A binder for this site on the thioredoxin-dependent peroxiredoxin from an Acholeplasmataceae bacterium faces a mixed chemical problem. The surface is rich in arginine and lysine, yet it also presents a proline and a loop bearing a phenylalanine, so one small helical protein has to accommodate both positive charge and nonpolar patches. All structures and changes in binding described here come from computation, and none has been checked by experiment.

Target sequence: MLKIGDKVQDFKLFDYSGNIHTLSEYLGKKIVIYFYPKDNTPGCTRQACDFRDNFHEIKRLNVVLFGISADGAKSHERFSNKFNLPFTLLSDEDNKVATYFGAYGDKKVFGKKTVGIIRSTYIIDEKGIIEQIWHPANASKNVLEVVNYLNK

Starting binder, 78 residues: SLGVWASLSVAELRRFVRNALRKQRADGEASDDDIADLEQMLRGVEAQAQGGQLFNPDDPDDRDRAKHFDEIFNIINQ

Predicted starting complex, target first:
Amino acid sequence: MLKIGDKVQDFKLFDYSGNIHTLSEYLGKKIVIYFYPKDNTPGCTRQACDFRDNFHEIKRLNVVLFGISADGAKSHERFSNKFNLPFTLLSDEDNKVATYFGAYGDKKVFGKKTVGIIRSTYIIDEKGIIEQIWHPANASKNVLEVVNYLNK
Amino acid sequence: SLGVWASLSVAELRRFVRNALRKQRADGEASDDDIADLEQMLRGVEAQAQGGQLFNPDDPDDRDRAKHFDEIFNIINQ
């Protein structure tokens, strides 16, 4: 489970067009990575749309933004097109990257114990070091938290 | 499965979702995601009760949404 101050090990994931994204190719910029449970659900849609609506500010601050879920390329493509998402969604179908971050584990769903994606947001500095974490992240508040943090 | 979901009347589904929402809203530890999922489910059932379509089986997004509703139903009834 990653903590503030940890250096993130390099990893690669695919976007829905089949392009590979490797973390190290984005070093030199701050990177916001958010993990969300599932495309096209109310909370995940709210968070994605809020990021979309604030994307001009995030881009102006020279920040790279990724959304990561276990959904496949076809689901991500439909989700992105349906809501006009201007940032990249990455597929972590085996939950390996989420597990490495600590965004996959024990949770309660309707009061029942299960294992799954824990909505979480990580800010990685220009050198690949974790500088901020929301775990769990609140779907309706987290985008403003991120934007406020980035403007400090 | 969709079998449990398909075997209930609209009135039974509406009652199920309303009862689940009441219980989750009374629970001080209920997540916002769980509440939002049930609220979306309730809107779909109420639209169907008024002559609308709950989901279109030819639409991949609606198939995913129907599977999600079935998962909610099964979890709650465990």

In the starting model, binder D33 pairs with target R119, and binder D61 and D64 with target R78. Side chains from all three binder helices gather around target F110. Each step applies substitutions to the incumbent, the best design so far, and is judged against it. Residues belong to the binder unless marked as the target's.

The first step, Q24->M + Q78->E, leaves predicted affinity essentially unchanged. In helix 1, methionine rests against target F110 as the glutamine did. At the C-terminus, residue 78 hydrogen-bonds to target K112 through its backbone, which glutamate can do equally well. The starting design remains the incumbent.

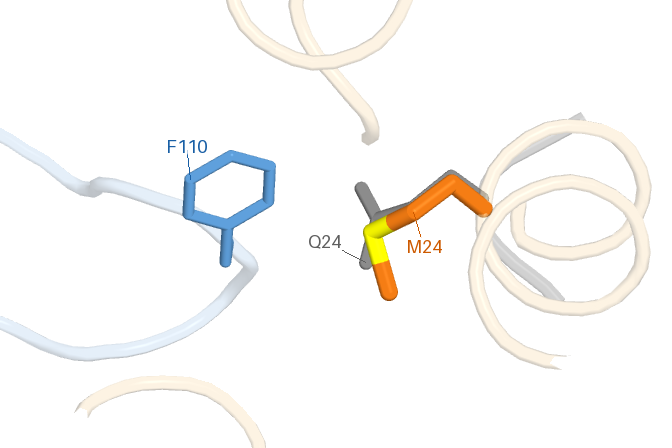
Q24->M beside target F110, with the old side chain gray, the new one orange and target residues blue, as in all the close-ups. Only one of the repeated predictions is pictured each time, with dashes for its possible hydrogen bonds; the text goes by what most predictions agree on, which may be fewer bonds.

With P60->A + D64->N + I75->L + I76->V, all in helix 3, predicted affinity decreases sharply. L75 and V76 still lie against target F110, but A60 and N64 only graze target R78. Asparagine has roughly the shape of aspartate without its charge, so the lost salt bridge is a plausible cause, though the substitutions cannot be separated.

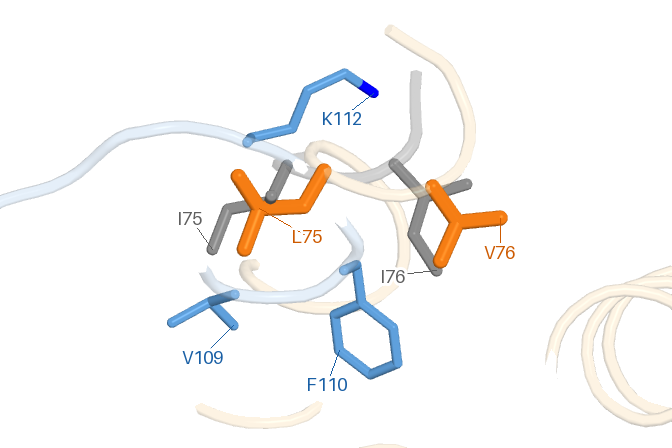
I75->L and I76->V with target V109, F110 and K112.

D33->S + D64->L makes the modelled interaction much weaker. Short, neutral serine in helix 2 gives up the salt bridge to target R119, and leucine gives up the one to target R78. D32 gains hydrogen bonds to target S140, but these apparently cannot make up for leaving the arginines with fewer acidic partners.

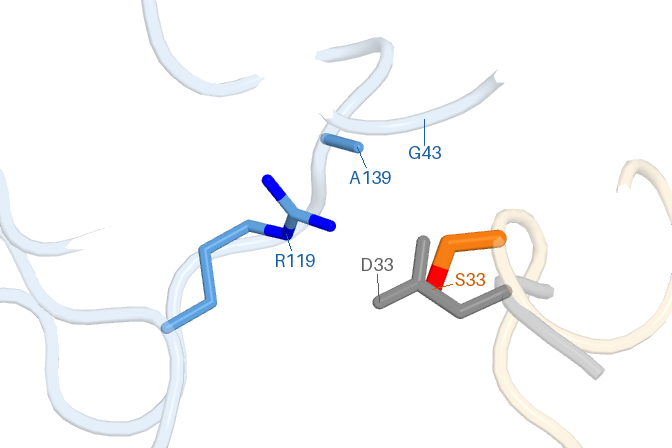
D33->S with target G43, R119 and A139.

Q40->F + D64->W is expected to hurt. Phenylalanine takes over the glutamine's contact with target P42, while tryptophan lies against target N40 and T41. The salt bridge from position 64 to target R78 goes, as does the packing of P60 on that arginine. Aromatic surface seems an incomplete substitute for the charge pair.

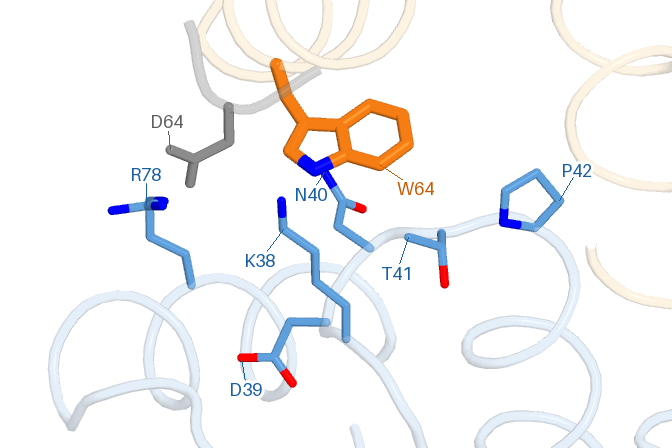
D64->W among target N40, T41, P42 and R78.

After D33->Y + I75->M, predicted affinity decreases steeply. The variant has no reliable placement on the target, so its contacts cannot be read. Tyrosine removes the charge that met target R119, and flexible methionine replaces a branched side chain that fitted against target V109, F110 and K112. Either could contribute.

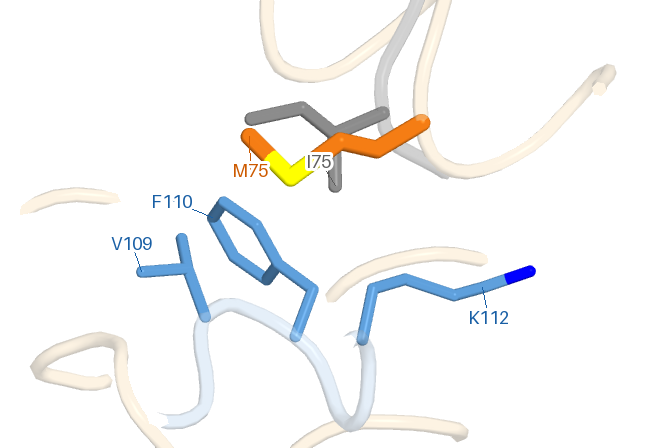
I75->M near target V109, F110 and K112, with the variant laid onto the earlier design's pose.

The pair D33->Y + D61->Y is expected to hurt badly. Again the model finds no trustworthy binding arrangement. In the incumbent, these aspartates engage target R119 and R78 from different helices, and D61 also hydrogen-bonds to target N40. Bulky neutral rings probably undermine both attachment points at once.

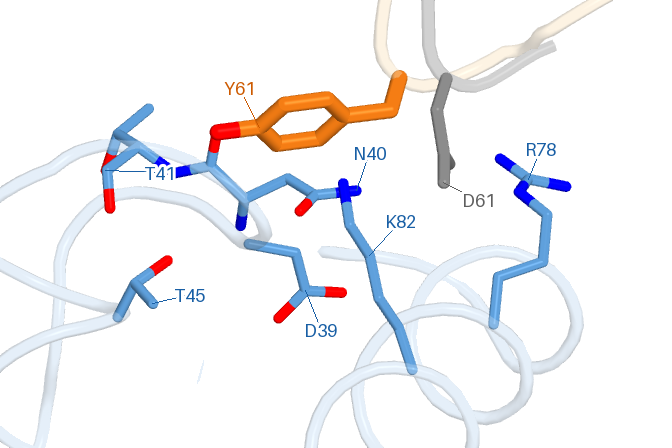
D61->Y near target N40, R78 and K82, with the variant superimposed on the earlier design's pose.

For D61->L + D64->P, the modelled interaction gets far weaker. The position of the binder becomes uncertain, leaving only the old contacts to reason from. Both carboxylates that faced target R78 are gone, and proline, which lacks a backbone NH, may also distort helix 3.

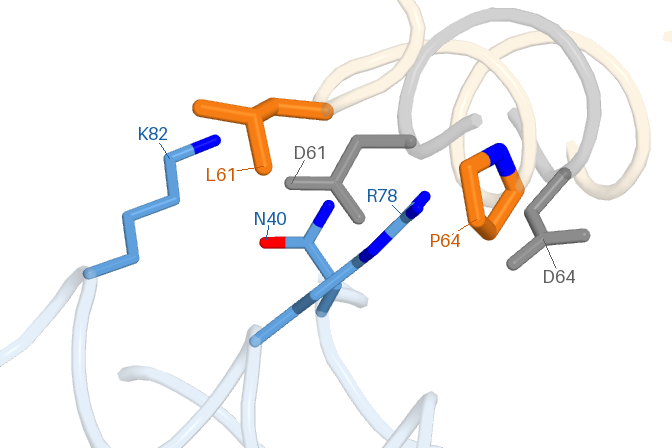
D61->L and D64->P with target N40, R78 and K82.

Predicted affinity decreases with D33->E + H68->M. The longer glutamate keeps the salt bridge to target R119, but D32 next door loses its hydrogen bond to target N138. In helix 3, methionine hardly reaches target T41, where histidine had packed, and K67 comes close to the like-charged target K38. A30 gains contact with target F110, yet the overall fit appears to suffer even with the charge retained.

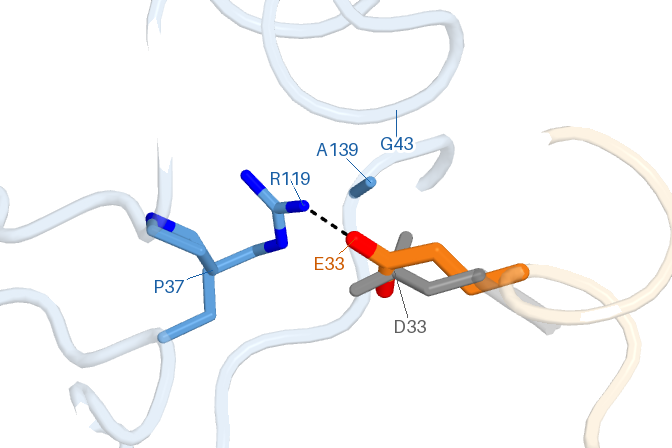
D33->E with target P37, G43, R119 and A139.

D34->E + L38->A, both in helix 2, brings a large decrease in predicted affinity. E34 keeps the hydrogen bond to the backbone of target F110 but loses the aspartate's contact with target V109. A38 still touches target F110 and A20 joins it, while I75 loses that contact and Q78 its bond to target K112. R65 also approaches target K82, another positive charge. The longer acid may seat the target loop differently, although the smaller residue 38 could share in the effect.

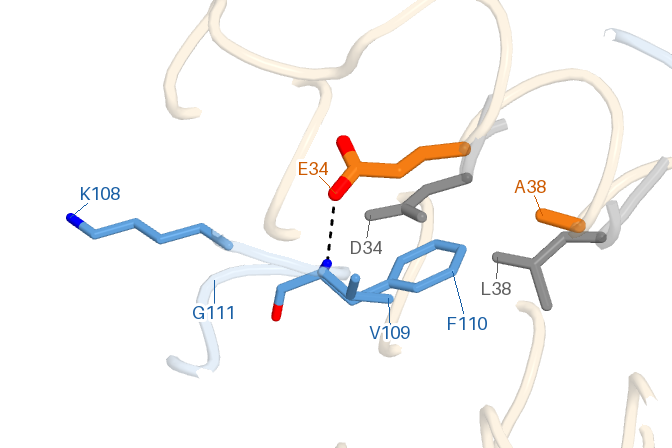
D34->E and L38->A beside the target segment from K108 to G111.

The modelled interaction is much weaker with D34->M + L38->I + P60->Q + I72->M. No dependable complex emerges. Positions 34, 38 and 72 all bordered target F110, and P60 lay against target R78. Methionine cannot reproduce the aspartate's hydrogen bond to the loop backbone, which is one possible explanation among several.

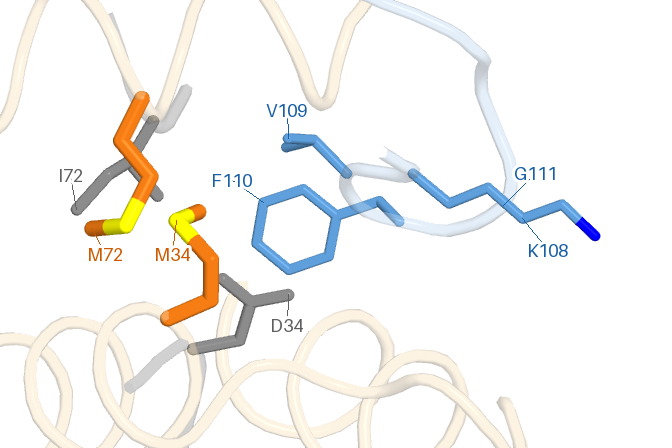
D34->M and I72->M with target K108, V109, F110 and G111.

With N19->D + D32->E + L38->A + G44->D, predicted affinity increases. Where D32 bonded only to target N138, the longer E32 also hydrogen-bonds to target S140 and the backbone of target A139. A38 stays against target F110, I75 leaves it, and Q78 exchanges its bond to target K112 for one to the backbone of target K113. D19 and D44 make no lasting contact, though their charge may suit this basic site.

The glutamate's reach is an attractive explanation, but it is not tested alone. L38->A is evidently tolerable in this setting, which casts more suspicion on D34->E in the earlier pairing. All four substitutions pass into the new incumbent.

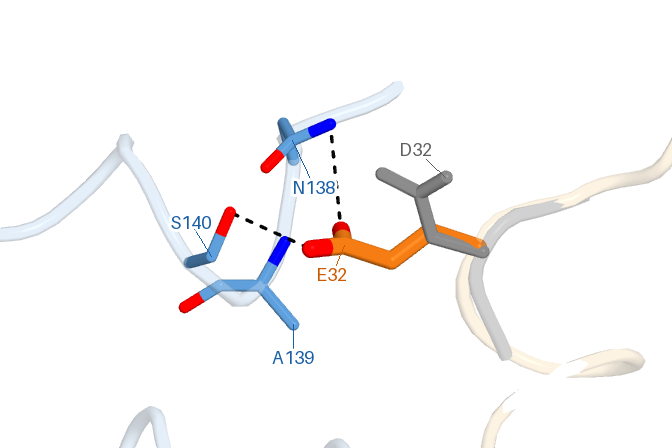
D32->E with target N138, A139 and S140.

A38->W + D61->S + I72->V + I76->L is expected to hurt severely. The model cannot place this variant with confidence. Tryptophan may crowd target F110 just as its neighbours at 72 and 76 change shape. Serine also removes a carboxylate that, in this incumbent, pairs with both target R78 and K82 and hydrogen-bonds to target N40.

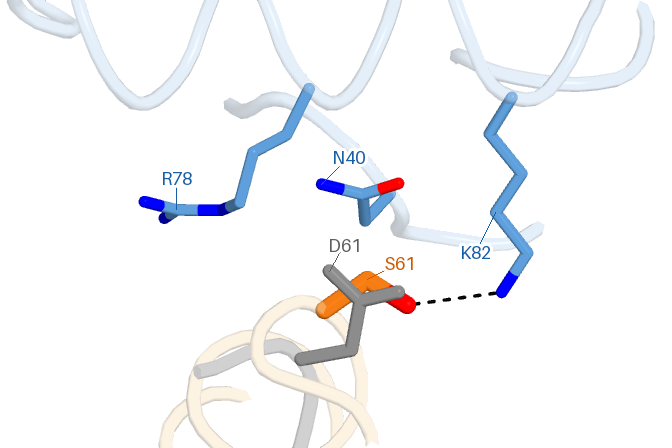
D61->S with target N40, R78 and K82.

Under D37->L + D61->S, the modelled interaction gets weaker. Position 37 in helix 2 only brushes the target before and after, whereas S61 loses the aspartate's salt bridges and hydrogen bond and scarcely meets target R78. That makes position 61 the likelier source. The milder decline suggests that the changes around target F110 added to the previous step's loss.

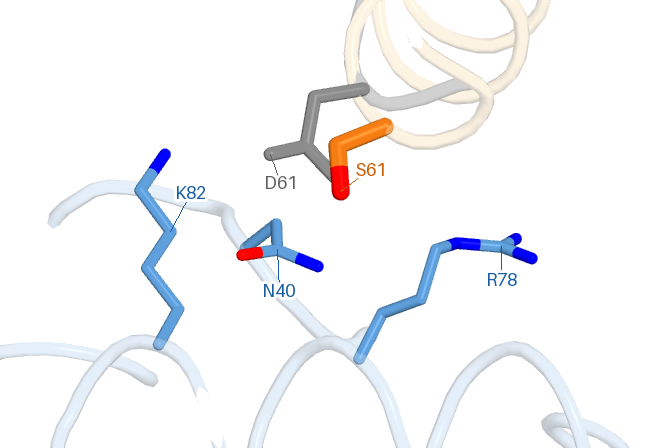
D61->S facing target N40, R78 and K82.

A36->F + A38->R decreases predicted affinity. F36 extends beyond the alanine's contact with target P42 to target G43 and R46, and R38 still lies against target F110, but D34 loses touch with target V109. A broader contact surface is therefore no guarantee. The arginine brings bulk and positive charge near a lysine-rich target loop, which may outweigh what the ring adds.

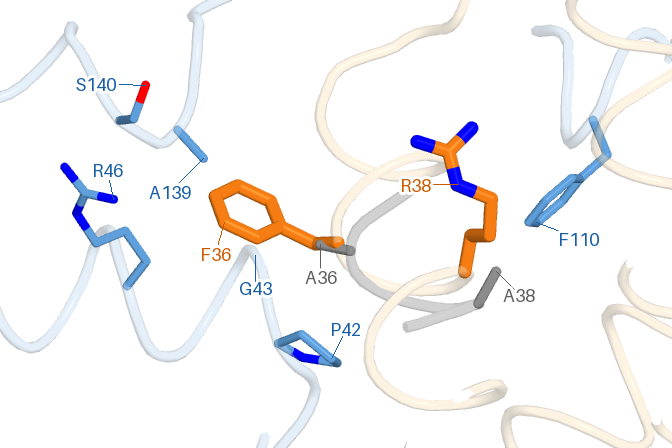
A36->F and A38->R with target P42, G43, R46 and F110.

D37->I + E71->Q has little effect on predicted affinity. Isoleucine turns a glancing contact into packing on target F110. Meanwhile, glutamine in helix 3 gives up the salt bridge E71 made with target K38, and Q78 loses its bond to target K113. These changes may cancel, or each may matter little. The incumbent stays.

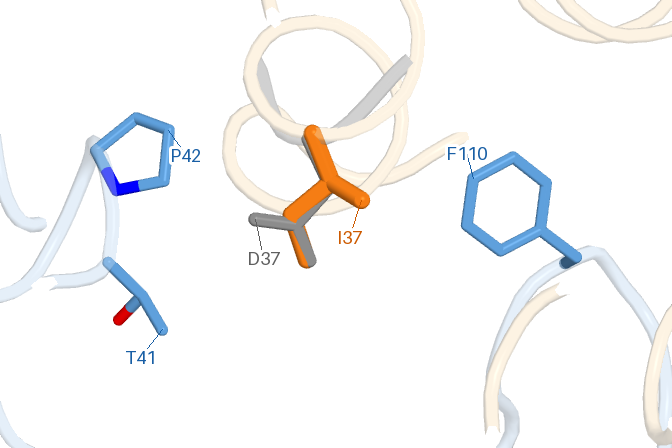
D37->I with target T41, P42 and F110.

L13->K + K23->E is expected to help. Neither helix 1 position touches the target consistently, before or after, and E32 actually loses its bond to the backbone of target A139, so the contacts do not explain the gain. A more negative net charge or an effect on the binder's own fold is possible. Both substitutions are carried forward.

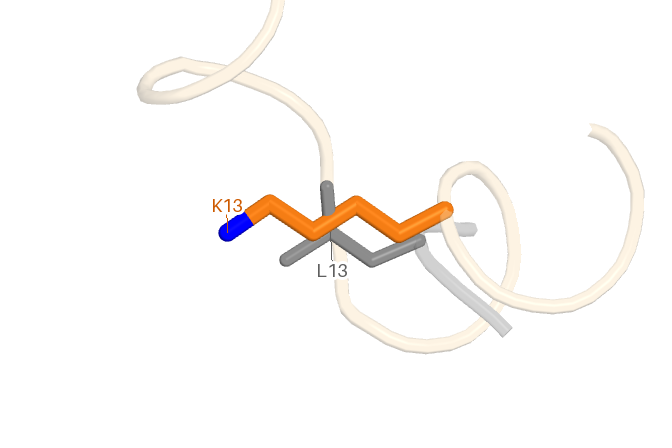
L13->K, with no target residue close enough to be drawn.

With D34->S + D61->F, the modelled interaction becomes much weaker. Serine preserves the hydrogen bond to the backbone of target F110 but, like glutamate earlier, loses target V109. Phenylalanine lies against target N40, R78 and K82 without replacing the salt bridge to the arginine, and H68 loses contact with target K38. Both changes remove negative charge, and either may account for the decline.

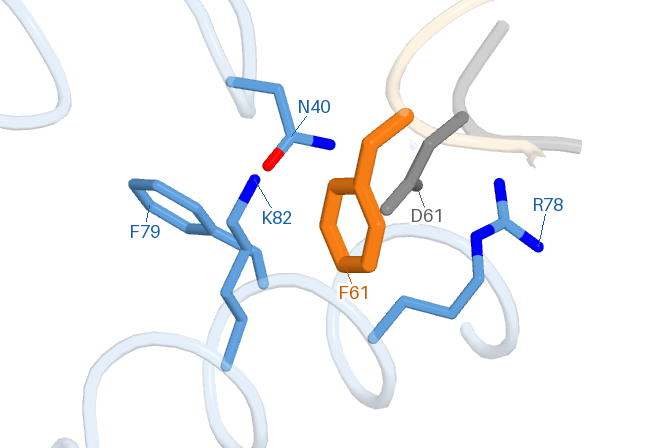
D61->F with target N40, R78, F79 and K82.

For S7->N + F69->Y, predicted affinity increases. Neither the N-terminal loop position nor the helix 3 position has a persistent target contact, and the only interface difference is that Q78 stops packing on target K112. The contacts leave this improvement unexplained. The variant becomes the incumbent.

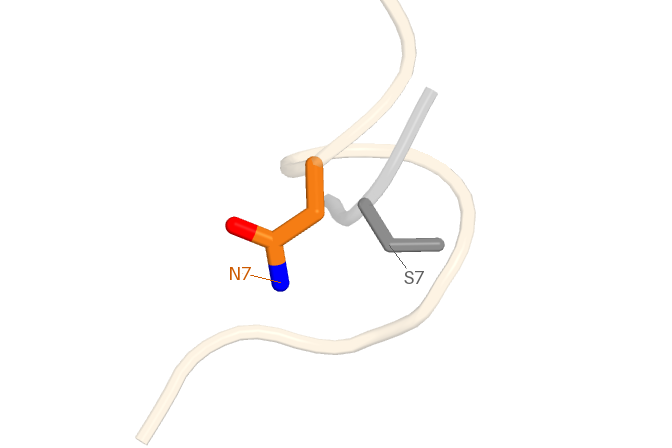
S7->N, with no target residue near enough to appear.

That design is the best overall, with a confidently modelled interface and much higher predicted affinity than the start. It carries S7->N + L13->K + N19->D + K23->E + D32->E + L38->A + G44->D + F69->Y, of which only positions 32 and 38 steadily touch the target.

Final sequence: SLGVWANLSVAEKRRFVRDALREQRADGEASEDDIADAEQMLRDVEAQAQGGQLFNPDDPDDRDRAKHYDEIFNIINQ

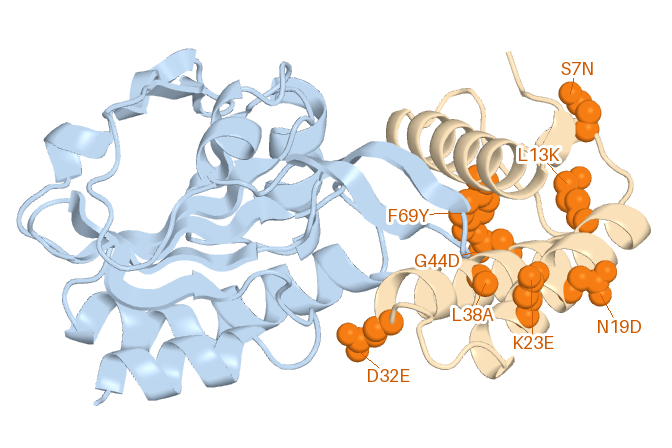
The whole final complex, with the target pale blue, the binder pale orange and side chains that differ from the start as orange spheres.

The predictions favor a binder that meets this target's arginines with aspartates: D33 for target R119, and D61 and D64 for target R78. They also favor D34, which bonds to the backbone of target F110 while touching target V109. Every variant that alters one of these four positions is predicted to bind less well, although each carries other substitutions too. Glutamate at 32, reaching target N138 and S140, belongs to the preferred design.

Around target F110, the models favor modest side chains, with A20, Q24, A38, I72 and I76 against the ring and I75 beside target V109 and K112. A36 and Q40 cover target P42, H68 meets target K38 and T41, and P60 rests on target R78. Positions 24, 37, 71 and 78 appear to allow some variation, and added negative charge outside the interface may help. The predictions argue against trading the key aspartates for neutral or aromatic residues, lengthening those at 33 and 34, or putting tryptophan or arginine at 38.